Substitutions in a nanobody against a GNAT family acetyltransferase

The target is a GNAT family acetyltransferase from Lachnospiraceae, possibly one domain of it: MIQRDDILSMEFLKKTEFTGSHQGMRYRLESVSREEGKVLLATVWPEPFNFVTTPEEKKQREEFTFDEDGVTDAVAWMNDRLFEDREQWQDSRRNWDQCLHLEV

The starting nanobody, numbered sequentially along its chain, is: QVQLVESGGGSAQPGGSLRLSCAVSGSISSFANPGWFRQAPGKQRELVARIYSGSGITNYADSVKGRFTISRDNGWNTVYLQSNSLKPEDSAVYYCNVEQRAAGSYEIENYWGQGTQVTVSS

Structure prediction before any mutation:
């Protein structure tokens, strides 16, 4: 499971995004400005491509409060996504490997 | 020690309703992100609904959206799942889950109930 300790402190999240990977799922946490203030935006997508290269239709997103409670919520949400579709995340890695071997 | 006890399961007809309850007791400082999961025979456990406590956002499995509603009482002691318009596909053991952050640490502990059976006849 993804742990809160895997993720940067709020002080760093104020200044930069954080990207990680777990069992075929990639994830990104970042601050985003909205009309009512900053929110924490969590994005998940399958390996092997990075955030920019991955098509938008493969990304799942959810917004949380920009504080420690919001990071805790985002970790719970990312773990929920990870376990709900664990075969999809594993299948994405397998399909990539098969393409590299030039076999079906 | 935290204890979760589910209740409210049983038999229903298609289109019927059941209200599941999860009583949380023990050393109850702050627990968060209450959720309901279910597992049918021969299938993997799946998320049904969760409240993300800091933000108040709720998330539902697509198969239950518009039919099920997760809620909690003001005292933080009980989590509910109002299960309307029940279908035979909803038959499963339903489990309550909560998270508790250990004091002075980033560690998050997960607690599970023993489950309550829901059976919807065909």
């Amino acid at each position: 499971m993804i742990q809160r300790d895997d993720i940067l402190s709020m002080e760093f999240l104020k200044k930069t995004e954080f990207t990680g990977s777990h069992q075929g799922m990639r994830y990104r946490l970042e601050s985003v400005s909205r009309e009512e203030g900053k929110v924490l935006l969590a994005t998940v997508w399958p390996e092997p491509f990075n955030f920019v290269t991955t098509p938008e239709e493969k990304k799942q997103r959810e917004e949380f409060t920009f504080d420690e409670d919001g990071v805790t919520d985002a970790v719970a949400w990312m773990n929920d996504r990870l376990f709900e579709d664990r075969e999809q995340w594993q299948d994405s890695r397998r399909n990539w490997d098969q393409c590299l071997h030039l076999e079906v | 020690q935290v204890q979760l006890v589910e209740s409210g399961g049983g038999s229903a007809q298609p289109g019927g309703s059941l209200r599941l309850s999860c009583a949380v007791s023990g050393s109850i400082s702050s627990f968060a992100n209450p959720g309901w999961f279910r597992q049918a025979p021969g299938k993997q456990r799946e998320l049904v609904a969760r409240i993300y406590s800091g933000s108040g956002i709720t998330n539902y499995a697509d198969s239950v959206k518009g039919r099920f509603t997760i809620s909690r009482d003001n005292g933080w002691n009980t989590v509910y799942l109002q299960s309307n318009s029940l279908k035979p596909e909803d038959s499963a053991v339903y489990y309550c889950n909560v998270e508790q952050r250990a004091a002075g640490s980033y560690e998050i502990e997960n607690y599970w109930g023993q489950g309550t059976q829901v059976t919807v006849s065909s």

Every structure here is computed, and every outcome is inferred from those models rather than measured.

Step 1. We begin in CDR3 with I108→A, where the isoleucine only grazes target T72. Predicted affinity decreases, and the model cannot place the variant reliably. So light a contact hardly explains this, though the isoleucine may also support its own loop.

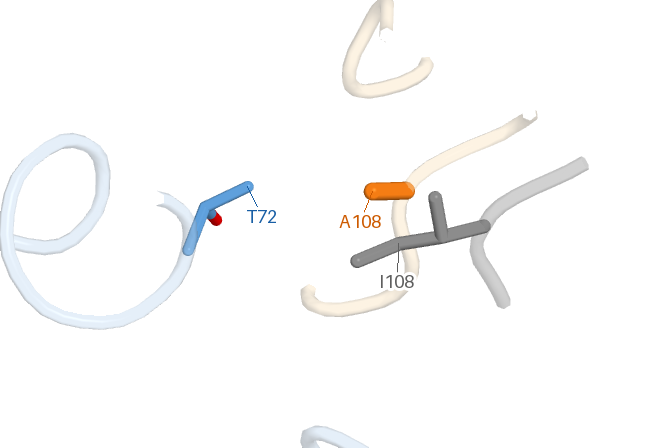
I108→A near target T72, with the old side chain in gray, the new one in orange and target residues in blue. These views use one predicted model apiece and draw its polar contacts as dashes; the text counts only contacts that most of the models share.

Step 2. Next comes R50→D + S53→Y, both in CDR2. R50 forms a salt bridge with target D80, while S53 brushes target D73. The variant ranks far lower, and its position is uncertain. Putting an acid opposite D80 probably turns attraction into repulsion, but the bulky tyrosine could share the blame.

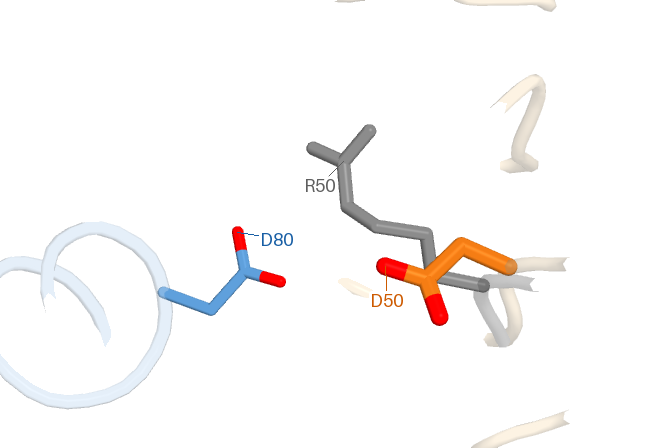
R50→D by target D80, overlaid on the parent's pose.

Step 3. Y52→I replaces a CDR2 tyrosine that lies against target F64, D73, A76 and W77 and hydrogen-bonds to D80. This is predicted to destabilize the complex greatly. No dependable binding mode emerges, plausibly because isoleucine offers neither the flat ring nor the hydroxyl.

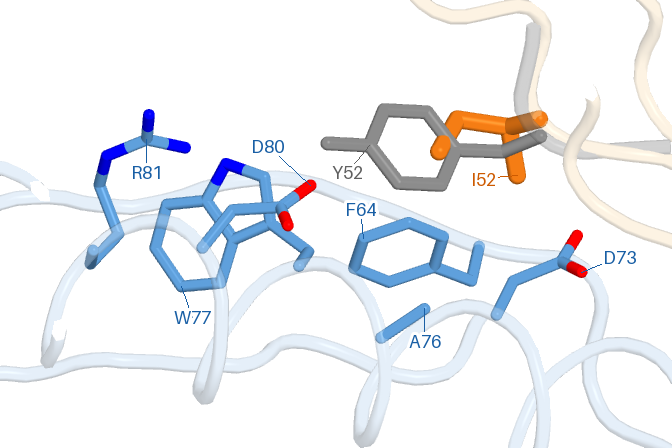
Y52→I among target F64, A76, W77 and D80, overlaid on the parent's pose.

Step 4. S53→D changes the serine at the edge of target D73. The substitution is expected to hurt, and the docking becomes unclear. A likely reason is that it brings one negative charge close to another.

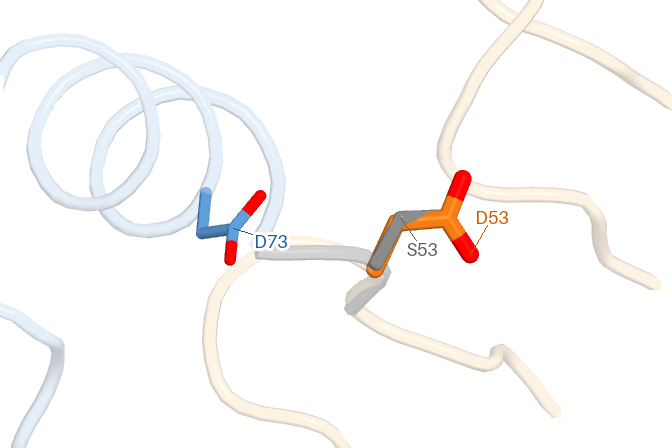
S53→D beside target D73.

Step 5. With Y52→W we return to the tyrosine that contacts target A76, W77 and D80. Predicted affinity decreases sharply, with no trustworthy placement. Aromatic character is evidently not enough: tryptophan is probably too wide, and it lacks the hydroxyl that can reach D80.

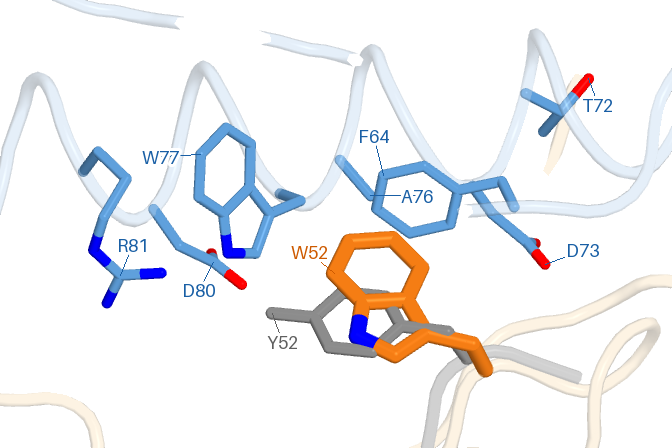
Y52→W near target A76, W77 and D80, overlaid on the parent's pose.

Step 6. S55→H + Y106→E alters two loops. In CDR2, S55 touches target F64 and hydrogen-bonds to D73; in CDR3, Y106 rests on target R4 and D5. The pair ranks lower and leaves the pose in doubt. Histidine may crowd its site, or glutamate may be a poor replacement for the ring.

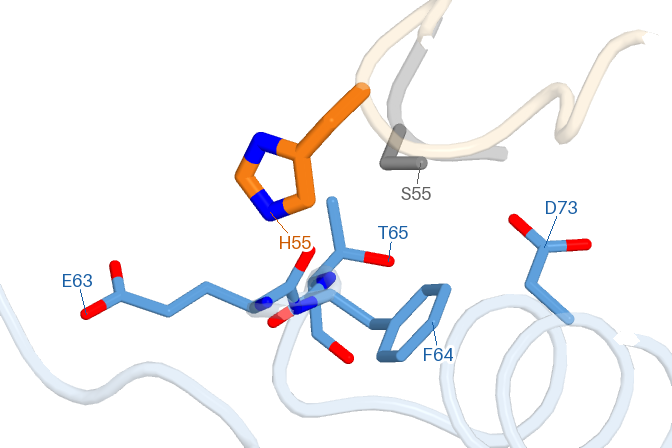
S55→H near target F64 and D73.

Step 7. R50→K + Y52→W changes two binder residues that bond to target D80, one by a salt bridge and one by a hydrogen bond. This is expected to hurt badly, and the model finds no convincing arrangement. Tryptophan alone already causes a large drop, so we learn little about lysine.

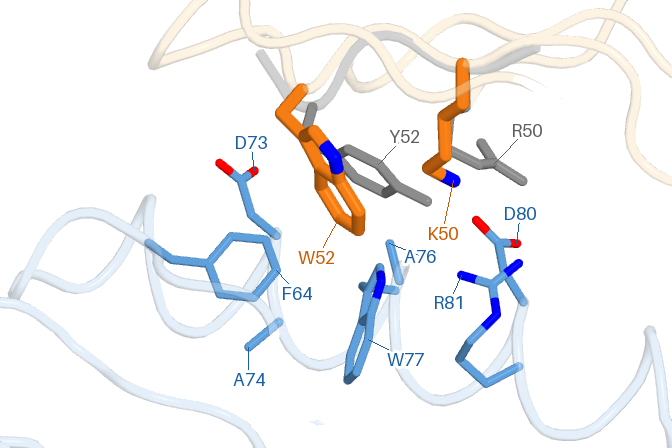
R50→K + Y52→W near target W77 and D80, overlaid on the parent's pose.

Step 8. R50→N + G54→Y replaces the arginine paired with target D80 and a CDR2 glycine whose backbone hydrogen-bonds to target D73. The variant ranks much lower, without a settled orientation. Asparagine cannot form the salt bridge, and tyrosine may not fit where glycine sits; either could be responsible.

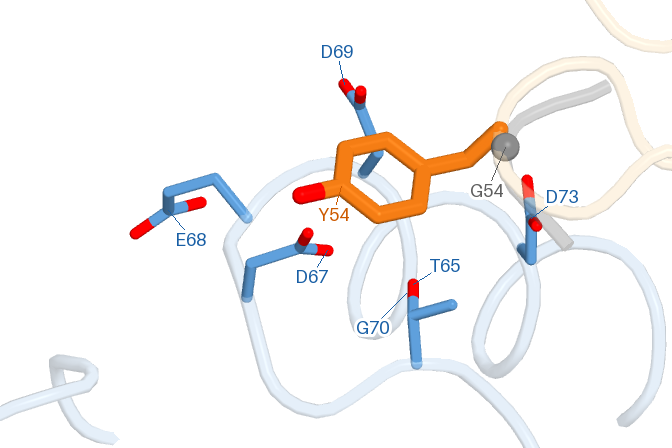
G54→Y near target D69, G70 and D73, overlaid on the parent's pose.

Step 9. Now consider T58→I + E99→Q. T58, in CDR2, has no lasting contact with the target, and E99, in CDR3, just reaches target A76. Predicted affinity increases, and this becomes the parent sequence.

Neither position gains a contact. In the binder's framework, Q44 and R45 make new contacts with target R86, E46 no longer sits near the like-charged target E84, and L47 loses its backbone bond to E84. Removing a negative charge beside an acidic surface may help, although the two substitutions cannot be separated.

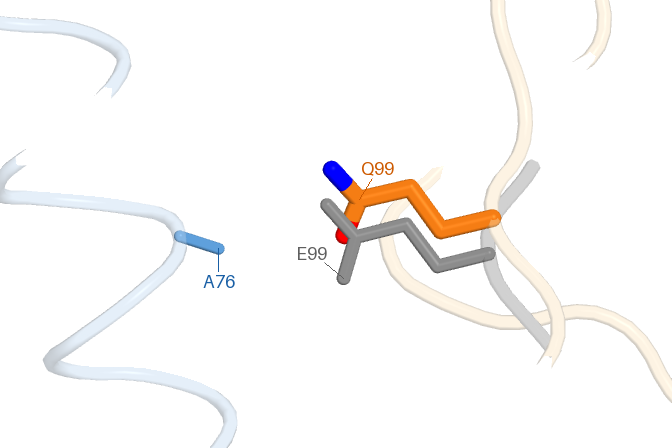
E99→Q beside target A76.

Step 10. In Y52→H + S55→P, the outgoing tyrosine touches target D73, A76 and W77 and bonds to D80, while the serine touches target F64 and bonds to D73 through its backbone. The pair is predicted to destabilize the complex severely, and its geometry is unresolved. Histidine may be too short to reach D80, and proline has no backbone NH to donate.

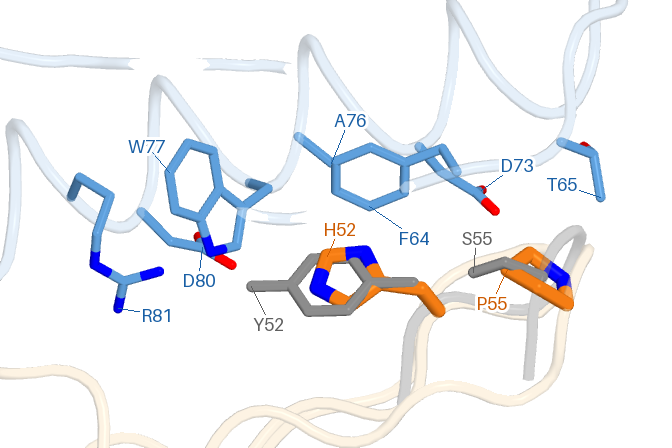
Y52→H + S55→P near target F64, D73, W77 and D80, overlaid on the parent's pose.

Step 11. G54→D adds a side chain where the binder's backbone bonds to target D73. Predicted affinity decreases steeply, and the nanobody is not placed with confidence. The acid probably repels D73, and the loop may also need glycine's small size or flexibility.

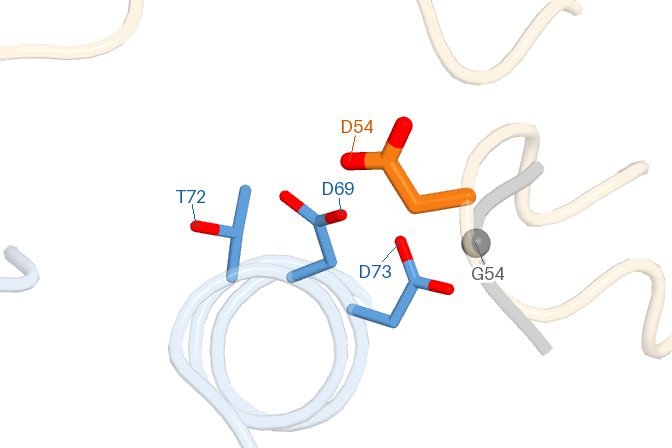
G54→D near target D69, T72 and D73.

Step 12. F31→K + S55→A combines a CDR1 phenylalanine that makes no consistent target contact with the serine that meets target F64 and D73. The variant ranks higher and takes over as the parent sequence.

K31 forms a salt bridge with target D69, while A55 keeps the F64 contact but loses the backbone bond to D73. Binder N33 now hydrogen-bonds to D73, and binder Q99 lies on target A76 and bonds to the backbone of T72, although a couple of packing contacts go elsewhere. Better charge matching is a reasonable explanation, but alanine may contribute too.

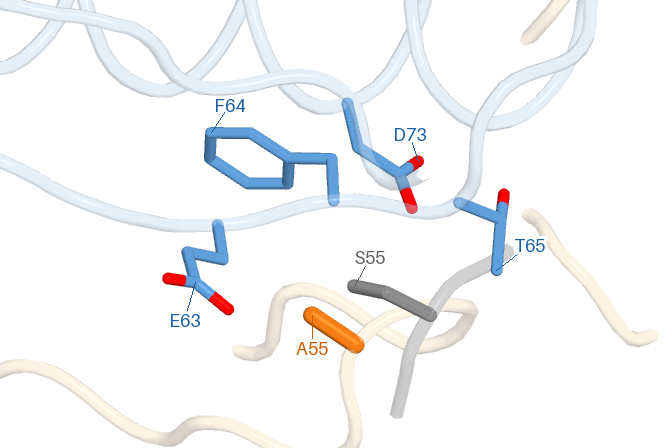
S55→A near target F64 and D73.

Step 13. N33→D + R50→K changes the CDR1 asparagine bonded to target D73 and the arginine bridged to target D80. The combination is expected to hurt. K50 preserves the salt bridge, but D33 now faces the like charge of D73, and binder Q99 loses its hold on target T72 and A76. New hydrogen bonds elsewhere do not make up the difference. Repulsion at position 33 is the likelier cause, though lysine is not cleared.

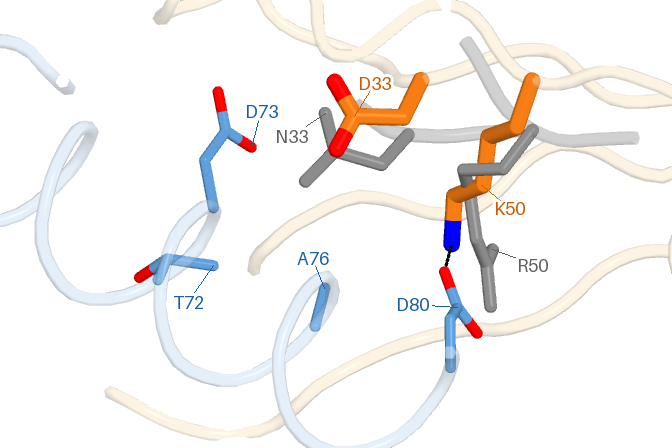
N33→D + R50→K near target D73 and D80.

Step 14. Y52→P + I57→L involves the tyrosine on target A76, W77 and D80, and a CDR2 isoleucine that leans on target E62. The variant ranks far lower, with no reliable structure for the complex. Losing the tyrosine's ring and hydroxyl could account for this, so leucine's effect remains unknown.

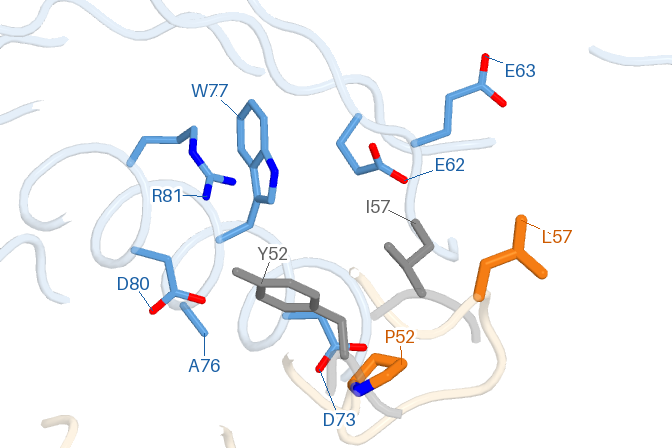
Y52→P + I57→L near target E62, W77 and D80, overlaid for comparison.

Step 15. R101→K + Y106→F lies within CDR3. R101 lies along target E68 and T72 and forms a salt bridge with D69; Y106, in this parent, rests on target E68. Predicted affinity decreases greatly. F106 still meets E68, but K101 makes only a glancing contact with T72, and binder Q99 loses its bond to the T72 backbone. Lysine apparently cannot reproduce arginine's reach and broad contact here, though the missing tyrosine hydroxyl may also matter.

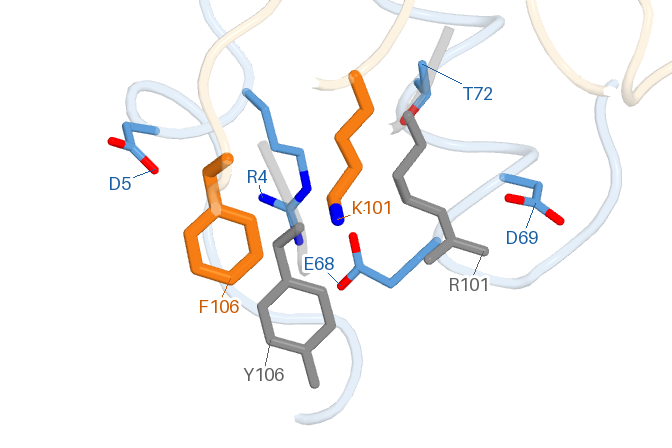
R101→K + Y106→F near target E68, D69 and T72.

Step 16. N33→R + R101→Q replaces the asparagine bonded to target D73 and the arginine engaging target E68, D69 and T72. Predicted affinity is essentially unchanged, and the parent sequence stays. R33 makes a salt bridge with D73 and contacts target A76, whereas Q101 retains only T72. Among other shifts, one salt bridge is traded for another, so gain and loss may cancel.

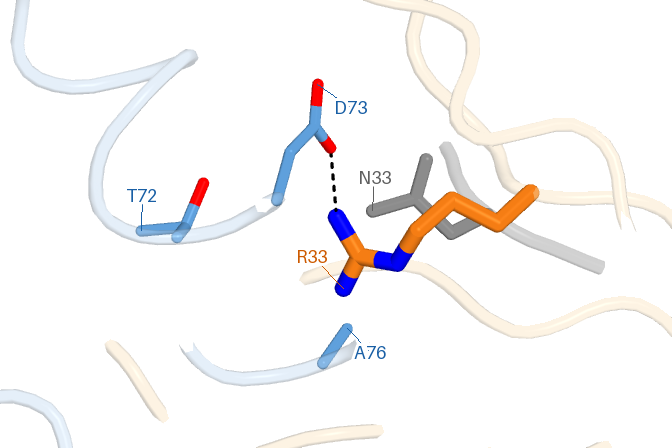
N33→R near target T72, D73 and A76.

Step 17. N110→Y changes a CDR3 asparagine with no persistent target contact. The substitution is predicted to stabilize the complex, and we carry it into the parent sequence. Y110 settles against target M1 and hydrogen-bonds to N79. Binder L47 also gains a backbone bond with target F83, and binder A55 one with target D73. The longer side chain seems to extend the interface to a patch that asparagine leaves unused.

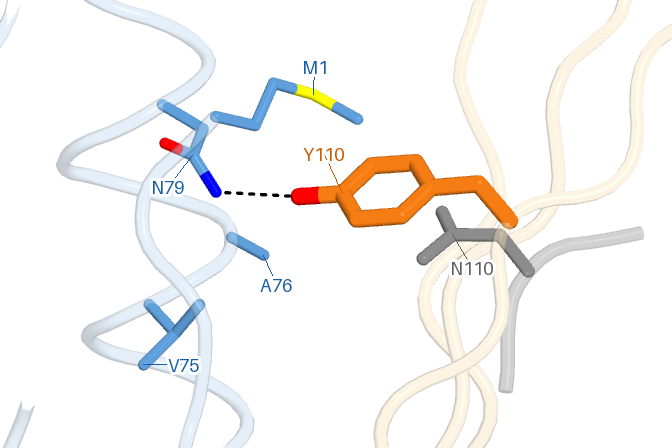
N110→Y near target M1, V75, A76 and N79.

Step 18. We revisit I108→A, now that the isoleucine sits against target R4, T72 and V75. This is expected to hurt substantially. Alanine keeps none of those contacts, and its neighbors suffer too: binder Q99 loses its bond to target T72, binder R101 its contact with target E68, and binder Y110 its bond to target N79. Isoleucine probably both covers this patch and braces CDR3, which would fit the larger penalty here than in step 1.

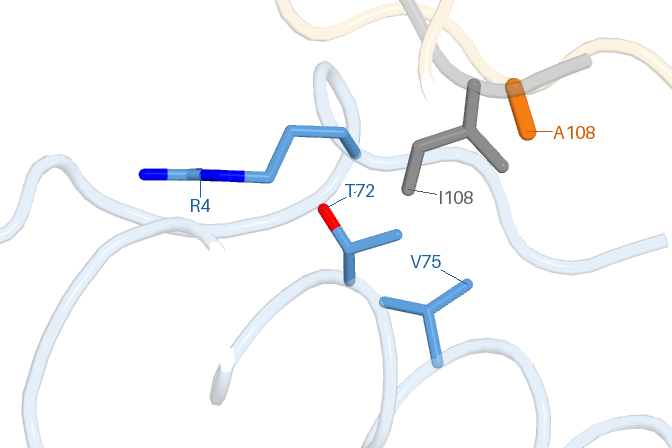
I108→A near target R4, T72 and V75.

Step 19. I108→A + E109→D changes that same isoleucine on target R4, T72 and V75, along with a neighboring glutamate that has no regular target contact. The variant ranks lower, though by less than in step 18. Neither new residue engages the target, and the R101 contact with target E68 and the Y110 bond to target N79 disappear again. Binder Q99 keeps its bond this time, so aspartate may soften the loss indirectly.

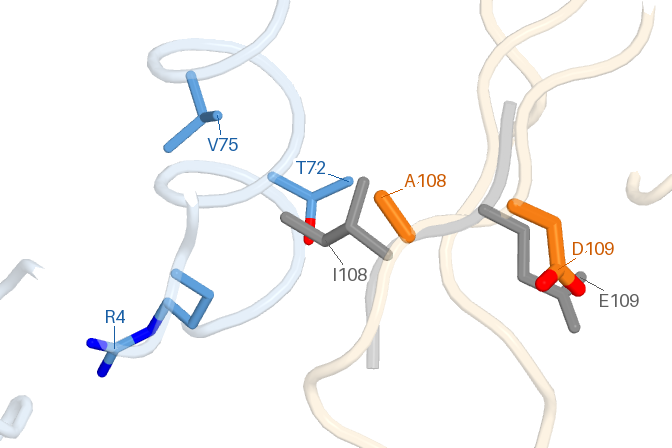
I108→A + E109→D near target R4, T72 and V75.

The best design is the one from step 17, carrying F31→K + S55→A + T58→I + E99→Q + N110→Y. It ranks far higher than the starting nanobody, and its predicted interface is moderately confident: QVQLVESGGGSAQPGGSLRLSCAVSGSISSKANPGWFRQAPGKQRELVARIYSGAGIINYADSVKGRFTISRDNGWNTVYLQSNSLKPEDSAVYYCNVQQRAAGSYEIEYYWGQGTQVTVSS

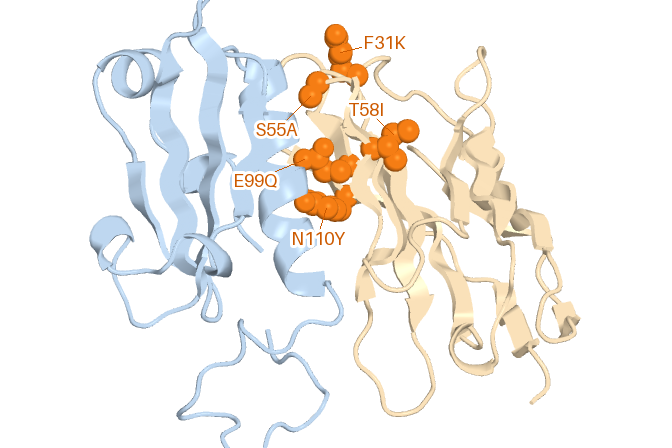
The final complex, with the target in pale blue, the binder in pale orange and side chains that differ from the start as orange spheres.

So what does this target want? The predictions favor a binder that follows the acidic helix from target E68 to F83, with framework F37 and L47 covering the F83 end. In CDR2 they favor tyrosine at 52, lying on target A76 and W77 and bonding to D80, with R50 supplying a positive charge for D80. Glycine at 54 and a small residue at 55 let the binder's backbone approach target D73, which also accepts a hydrogen bond from binder N33.

In CDR3, the models favor neutral Q99 by target T72 and A76, R101 for target D69, hydrophobic I108 against target R4, T72 and V75, and Y110 reaching target M1 and N79. Support for Q99, R101, R50 and A55 comes from paired substitutions, and binder K31 is less certain still, since its salt bridge is not among the final model's contacts.

The predictions argue against acids near target D73 and D80, at binder positions 33, 50, 53 and 54, and against replacing Y52 or trimming I108. They also suggest caution with bulk or proline at 54 and 55, and with assuming that lysine can stand in for arginine.